Q: What chemical problem does this site pose for a binder?

A: The target, a DUF507 domain-containing protein from unclassified candidate division Zixibacteria, presents helices that mix oily and aromatic side chains with acids and bases. A binder has to cover the former without burying the latter unpartnered. All structures and binding outcomes here are computed, not measured.

Q: The target's sequence is: MQRFVNYFDYLEEEIKLKKLQRIADVLCFLIVRKKLSIPEAEEKIQEARREAQEIVPDQMETFDLIYTNRFRRLIDQYLKRPPSPK

And the starting design, a 94-residue helical minibinder, is: MSEFKRLRRKYRRYVREDKRLFRQLQAVEESGGDEEVEEALEEAIVAVNEKASKVLNEAFRESRRIRRSEDGDSPEVRAEVRDFVADDYSDEDQ

In silico complex, binder last:
């Protein structure tokens, strides 16, 4: 019984982590491929944060430091830079 | 504790490569473009960003592991994570 509970905790953690990873991977891909406008990317960041709040409410500061900051760096690099002249 | 240092080093390498590839893509576009070269650079950019994302996923997993074994508000982990992304806004690659 105790071993059963520990294994279930492990699976639950893996499900949480995989969900966050998928959300982050998709958003990064869309930004890098310039598939989103800046407002659309900001909206998707807020959607990702809402999902993270449900999955890891106790680590939102860490989520923001690791994932949200990366999303914003990618927005700055791929979406906010003007096209090169010519 | 030193696992974050290893992951940070890997992450910084991939971020530097991402910025380098992006500068190369901009240079090709500026010189009139070349669809085959641009597509190759875009594919390389996607690949390196997938690797960078994998490192961040490992870092978040490590922070979860530590938090589950300690108080969830560990200043040491927060400081390590903050240092992790500090170079994202560096201009040294320009």
């Amino acid at each position: 019984m105790q071993r059963f509970v520990n294994y279930f905790d492990y699976l639950e953690e893996e499900i949480k982590l995989k969900k966050l990873q998928r959300i982050a991977d998709v958003l990064c891909f869309l930004i890098v491929r310039k598939k989103l406008s800046i407002p659309e990317a900001e909206e998707k960041i807020q959607e990702a944060r809402r999902e993270a709040q449900e999955i890891v409410p106790d680590q939102m500061e860490t989520f923001d430091l690791i994932y949200t900051n990366r999303f914003r760096r990618l927005i700055d690099q791929y979406l906010k830079r003007p096209p090169s002249p010519k | 504790m030193s696992e974050f240092k290893r992951l940070r080093r890997k992450y910084r390498r991939y971020v530097r490569e991402d910025k380098r590839l992006f500068r190369q893509l901009q240079a090709v576009e500026e010189s009139g473009g070349d669809e085959e070269v641009e597509e190759a650079l875009e594919e390389a950019i996607v690949a390196v960003n997938e690797k960078a994302s994998k490192v961040l996923n490992e870092a978040f997993r490590e922070s979860r592991r530590i938090r589950r074994s300690e108080d969830g508000d560990s200043p040491e982990v927060r400081a390590e994570v903050r240092d992790f992304v500090a170079d994202d806004y560096s201009d040294e690659d320009q």

Suppose someone swaps A59L+D88Y into the binder. Is that an upgrade for binding?

A: No, it is predicted to be a wash. L59 rests against target I66, which alanine only grazes. Y88 trades the salt bridge to target R73 for a hydrogen bond. Gain and loss may cancel. The start remains the working design, which changes only when a mutant is predicted to beat it.

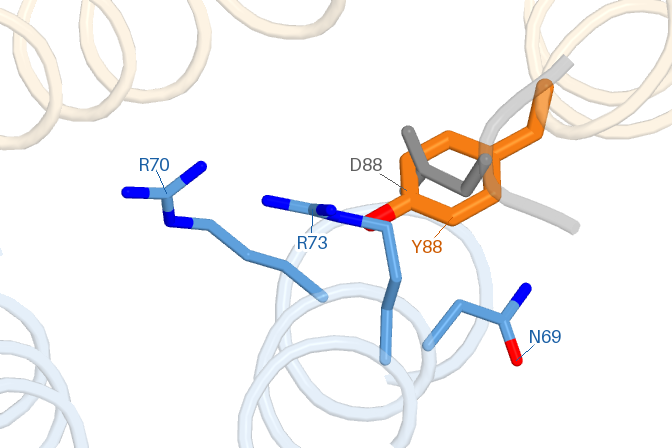
D88Y beside target N69, R70 and R73, with the old side chain gray, the new one orange and the target's residues blue. Each close-up shows one of several predicted models, with close polar atoms joined by dashes; the text goes by what most predictions agree on, which may be fewer bonds.

Q: Is N49Y+R61Q+R68K an upgrade?

A: No, a predicted downgrade, with a different pose. On the binder's second helix, N49 hydrogen-bonds to target R70, while the bulkier tyrosine lies against target D25 and V26. Q61 and K68 lose the arginines' salt bridges to target E14 and E13. Any of these could be responsible.

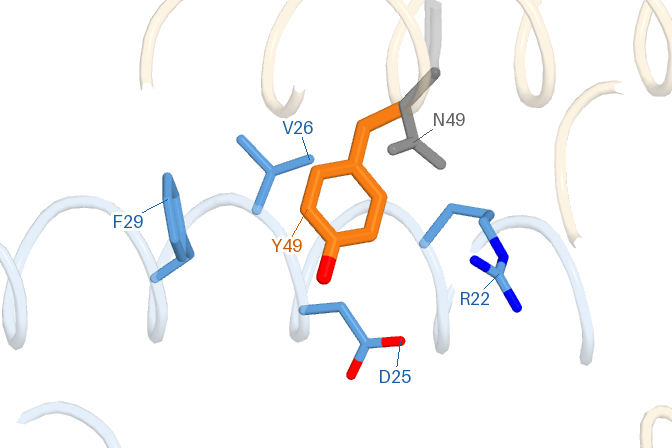
N49Y near target R22, D25, V26 and F29, with the old binder laid onto the new pose.

Q: Is binding worse or better with E29K+F60H+R67V?

A: Far worse, as modelled. Binder F60 nestles among target L17, L20, V56, T62, F63, I66 and Y67. The smaller, more polar histidine keeps only L17 and I66, probably a poor match for that oily pocket. V67 also gives up the salt bridge to target D58. Binder position 29 makes no lasting contact either way.

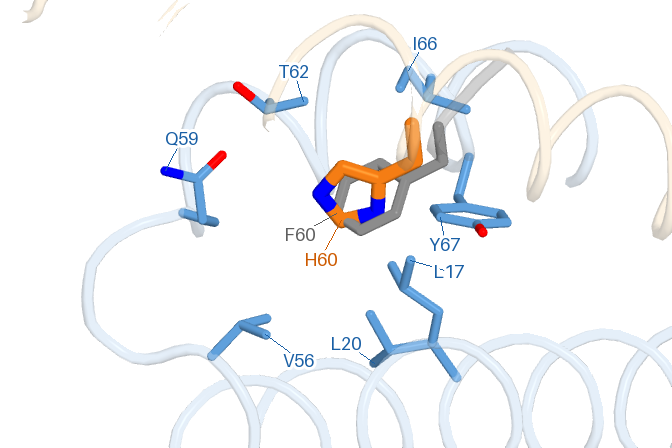
F60H among target L17, L20, V56, Q59, T62, I66 and Y67.

Q: Does F60V+R64A leave affinity intact?

A: No, predicted affinity drops. Valine is hydrophobic but short, and reaches only target L17. A64 loses arginine's salt bridges to target E13 and D58 and its hydrogen bond to Q59. The pocket and its polar rim both seem underserved.

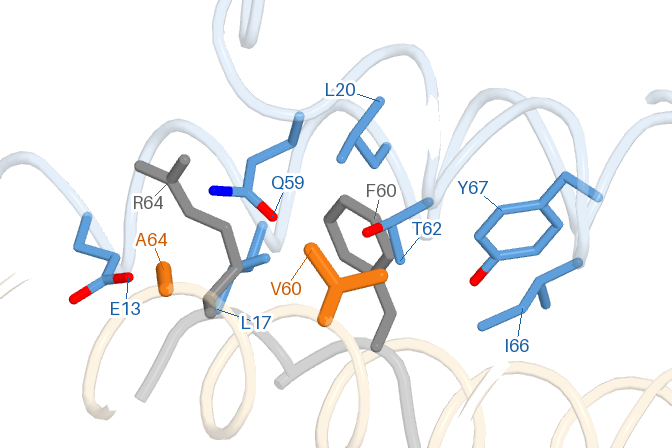
F60V+R64A with target E13, L17, L20, Q59, T62, I66 and Y67.

Q: Does F22Q+E42M+V85D compromise recognition of the target?

A: Yes, in the prediction it does, and the pose shifts. Q22 loses the ring's contacts with target Q77, Y78 and R81, and M42 cannot form glutamate's salt bridge to target R33. On the third helix, V85 touches target L65, whereas D85 ends up near target E14, acid beside acid.

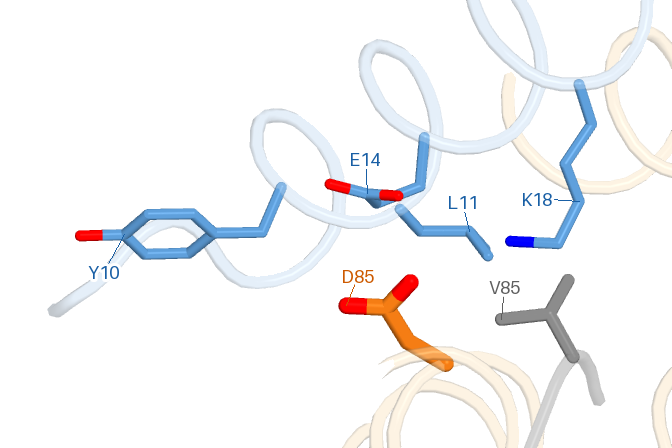
V85D near target Y10, L11, E14 and K18, with the old binder laid onto the new pose.

Q: Suppose we try L56A+N57H. Would binding benefit?

A: Yes, a predicted upgrade. H57 keeps asparagine's contact with target Q21 and hydrogen bond to Y67, and adds a hydrogen bond to target D25. A56 withdraws from target R70 and only brushes I66 and Y67. Histidine's longer polar reach may help, as may the room alanine leaves. Both enter the working design.

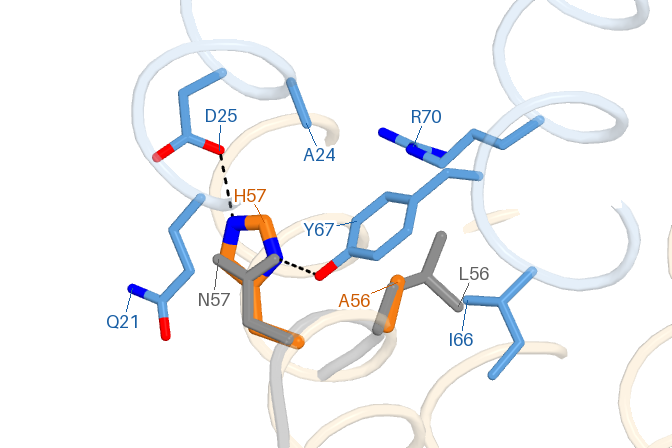
L56A+N57H beside target Q21, A24, D25, I66, Y67 and R70.

Q: Is F22D+D88N+Y89F an upgrade?

A: Yes, the model favors it. On the first helix, D22 replaces an aromatic contact with a salt bridge to target R81 and a hydrogen bond to Q77, which plausibly suits this basic patch. N88 lets go of target R73, and F89 moves from R73 to the hydrophobic I66. The credit cannot be divided, and all three are carried forward.

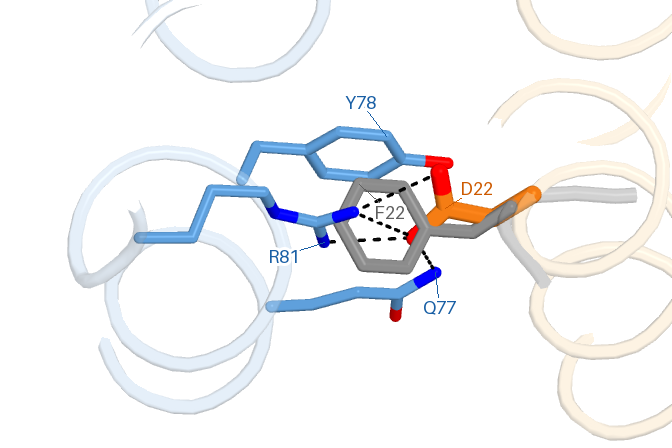
F22D facing target Q77, Y78 and R81.

Q: Is binding worse or better with V46S+A59D?

A: Neither; the prediction is about unchanged. S46 exchanges valine's packing against target F29 and R33 for a hydrogen bond to R33. D59 meets target I66, while binder S63 loses its hydrogen bonds to target Q59. Both positions appear fairly tolerant, but the working design stays.

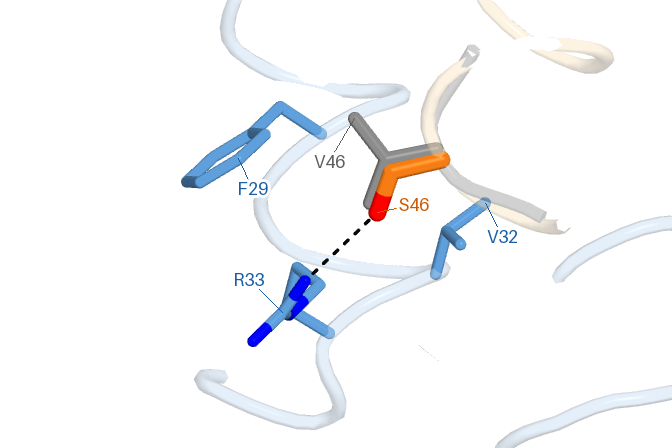
V46S beside target F29, V32 and R33.

Q: Does affinity survive I45Q+A56M+F60I?

A: No, predicted affinity falls steeply. Q45 stays against target Y78 and adds a hydrogen bond, and M56 reaches target I66 and R70. But of the target's pocket, I60 retains only I66 and Y67. A branched chain probably cannot fill the space a flat ring does.

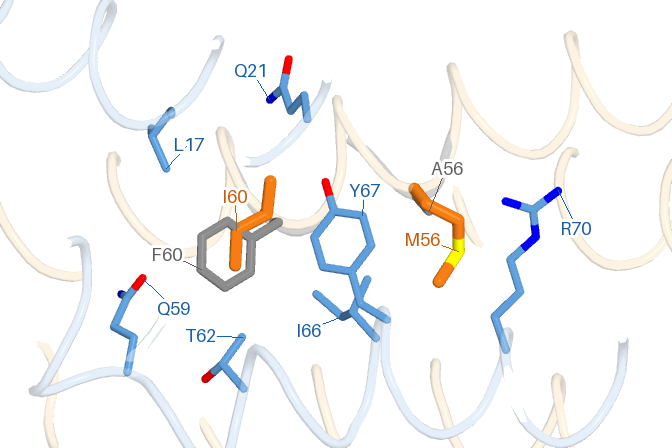
F60I+A56M with target L17, Q21, Q59, T62, I66, Y67 and R70.

Q: Does A56Q+R64K+S90E compromise recognition?

A: Yes, modelled recognition suffers. K64 keeps the salt bridge to target E13 but loses the one to D58 and the hydrogen bond to Q59, suggesting that arginine's broad head offers more than charge. Q56 gains hydrogen bonds to target R70 and the I66 backbone, yet binder F60 slips from target L20. Binder position 90, in a loop, stays clear of the target.

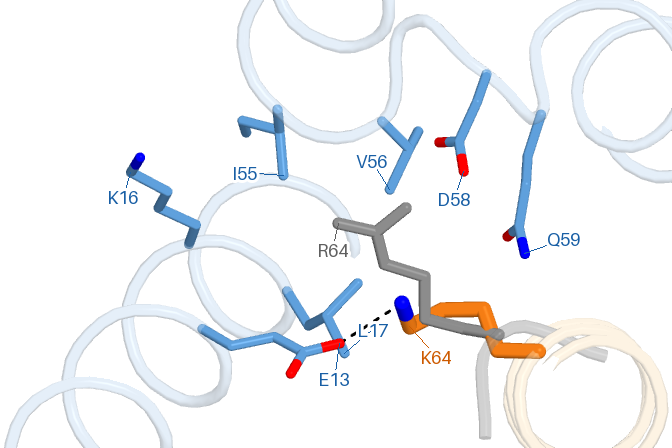
R64K among target E13, K16, L17, I55, V56, D58 and Q59.

Q: Suppose D18L+S63N goes in. Is that an upgrade?

A: No, a large predicted downgrade. Binder D18 forms a salt bridge with target R73 and hydrogen bonds with Q77 and Y78. Leucine can do neither and just skims Y78. N63 still hydrogen-bonds to target Q59 and adds T62, so the lost acid is the likelier cause.

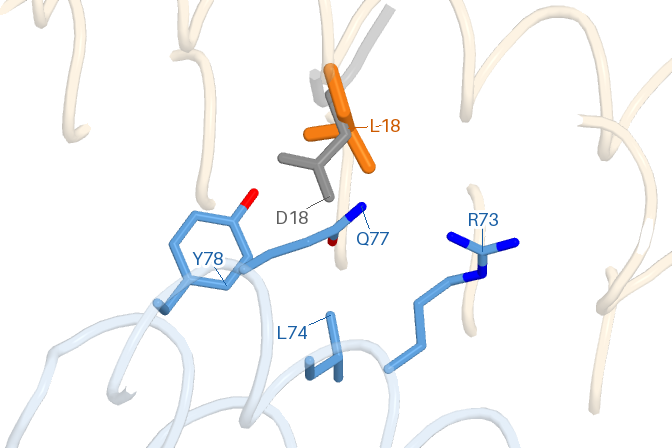
D18L facing target R73, L74, Q77 and Y78.

Q: Is F60N+R61K+R67Q an upgrade?

A: No, it is predicted to be far worse, and its placement is too uncertain to read contacts from. The mutant puts a small amide in place of the pocket-filling ring and changes the arginines that meet target E14 and the D58 backbone.

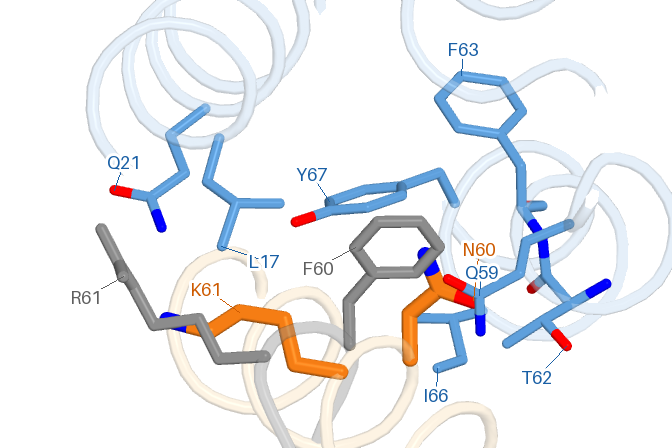
F60N+R61K laid onto the working design's pose, with target L17, Q21, Q59, T62, F63, I66 and Y67.

Q: Is binding worse or better with A59D+F60I+R64G?

A: Much worse in the model, with a shifted pose. I60 loses target L20, V56, T62 and I66. G64 has no side chain to pair with target E13 and D58, and glycine tends to loosen helices. D59 again touches target I66 and was tolerated alongside V46S, which points toward the other two.

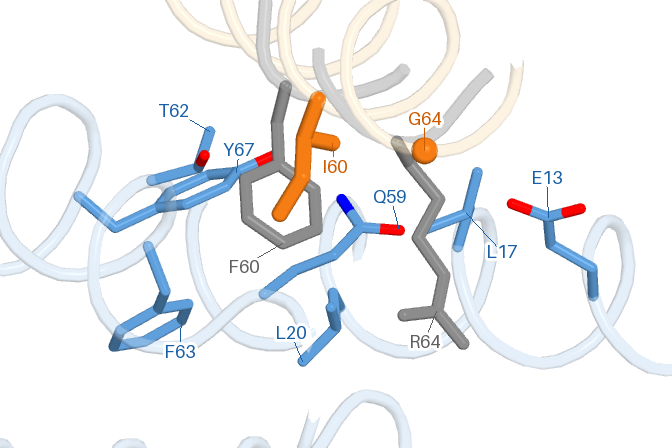
F60I+R64G with target E13, L17, L20, Q59, T62, F63 and Y67.

Q: Does D22E+S63M+V85L leave affinity intact?

A: No, computed affinity declines. E22 preserves the bonds to target Q77 and R81, and L85 moves from target I66 to L65. M63 lies against target T62 but gives up serine's hydrogen bonds to Q59, and binder R64 loses its own. That may matter, though S63 lost those bonds harmlessly earlier, so the contacts leave the cause open.

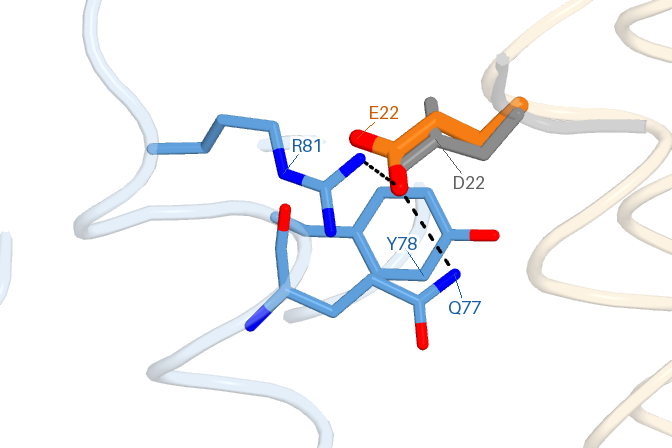
D22E beside target Q77, Y78 and R81.

Q: Does H57L+F60L compromise recognition?

A: Yes, severely, the model predicts. L57 cannot make histidine's side-chain hydrogen bonds and loses target D25. L60 touches target L17, Q59 and T62 but leaves L20, F63, I66 and Y67. Hydrophobicity alone seems insufficient here.

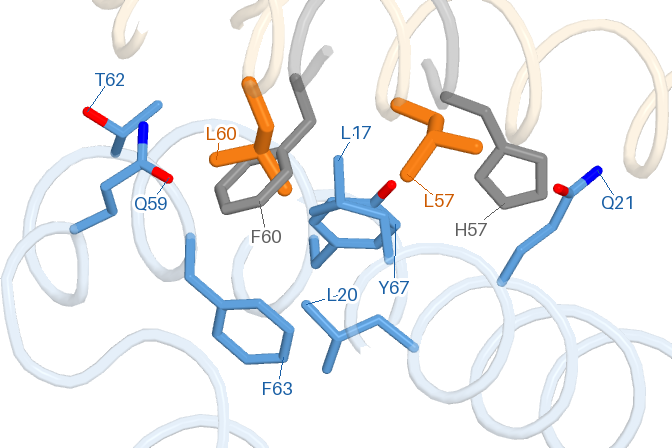
F60L+H57L among target L17, L20, Q21, Q59, T62, F63 and Y67.

Q: Suppose someone makes M1L+D22N+E29K. Would that improve binding?

A: No, predicted binding is far weaker. N22 hydrogen-bonds to target Y78 but loses the Q77 bond and R81 salt bridge. K29 drops the working design's hydrogen bond to target S84, and binder position 1 makes no contact. Removing two acids and adding a base near target R81 is plausibly unfavorable.

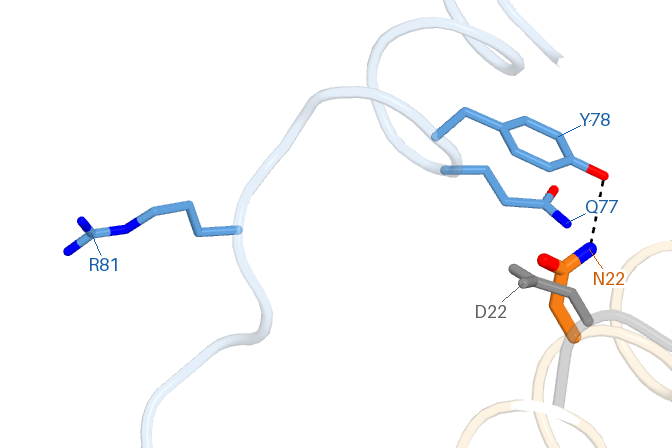
D22N beside target Q77, Y78 and R81.

Q: Which design is best overall?

A: The start plus F22D+L56A+N57H+D88N+Y89F, predicted to bind better than the start and with a confidently modelled interface: MSEFKRLRRKYRRYVREDKRLDRQLQAVEESGGDEEVEEALEEAIVAVNEKASKVAHEAFRESRRIRRSEDGDSPEVRAEVRDFVADNFSDEDQ

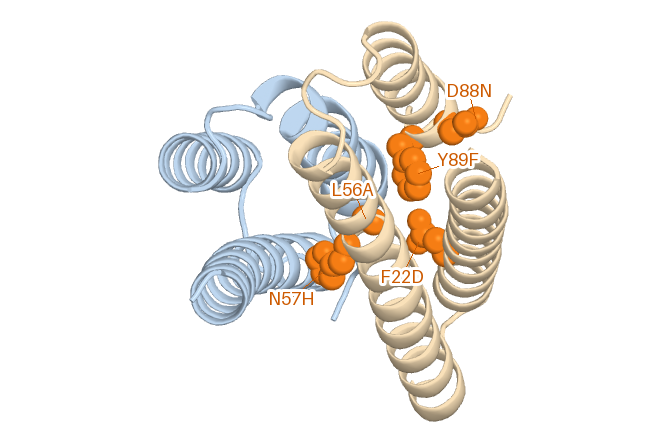
The whole final complex, target pale blue and binder pale orange, with side chains that differ from the start as orange spheres.

Q: What does this target want from a binder?

A: The predictions favor phenylalanine at binder position 60, in the pocket lined by target L17, L20, F63, I66 and Y67. Every mutant replacing it fares worse, although each carries other substitutions too. Around it they favor arginines, especially binder R64 for target E13 and D58, supported by binder R61, R67 and R68. They also favor histidine at 57, reaching target D25 and Y67, with a small neighbor at 56, and keeping binder N49 against target R70.

On the binder's first helix, they favor aspartates at 18 and 22, facing target R73, Q77, Y78 and R81. Binder positions 46, 59 and 88 look more forgiving. The changes to avoid, on this evidence, are smaller or non-aromatic side chains at 60, replacing R64 even with lysine, and stripping acids from the face that meets the target's arginines.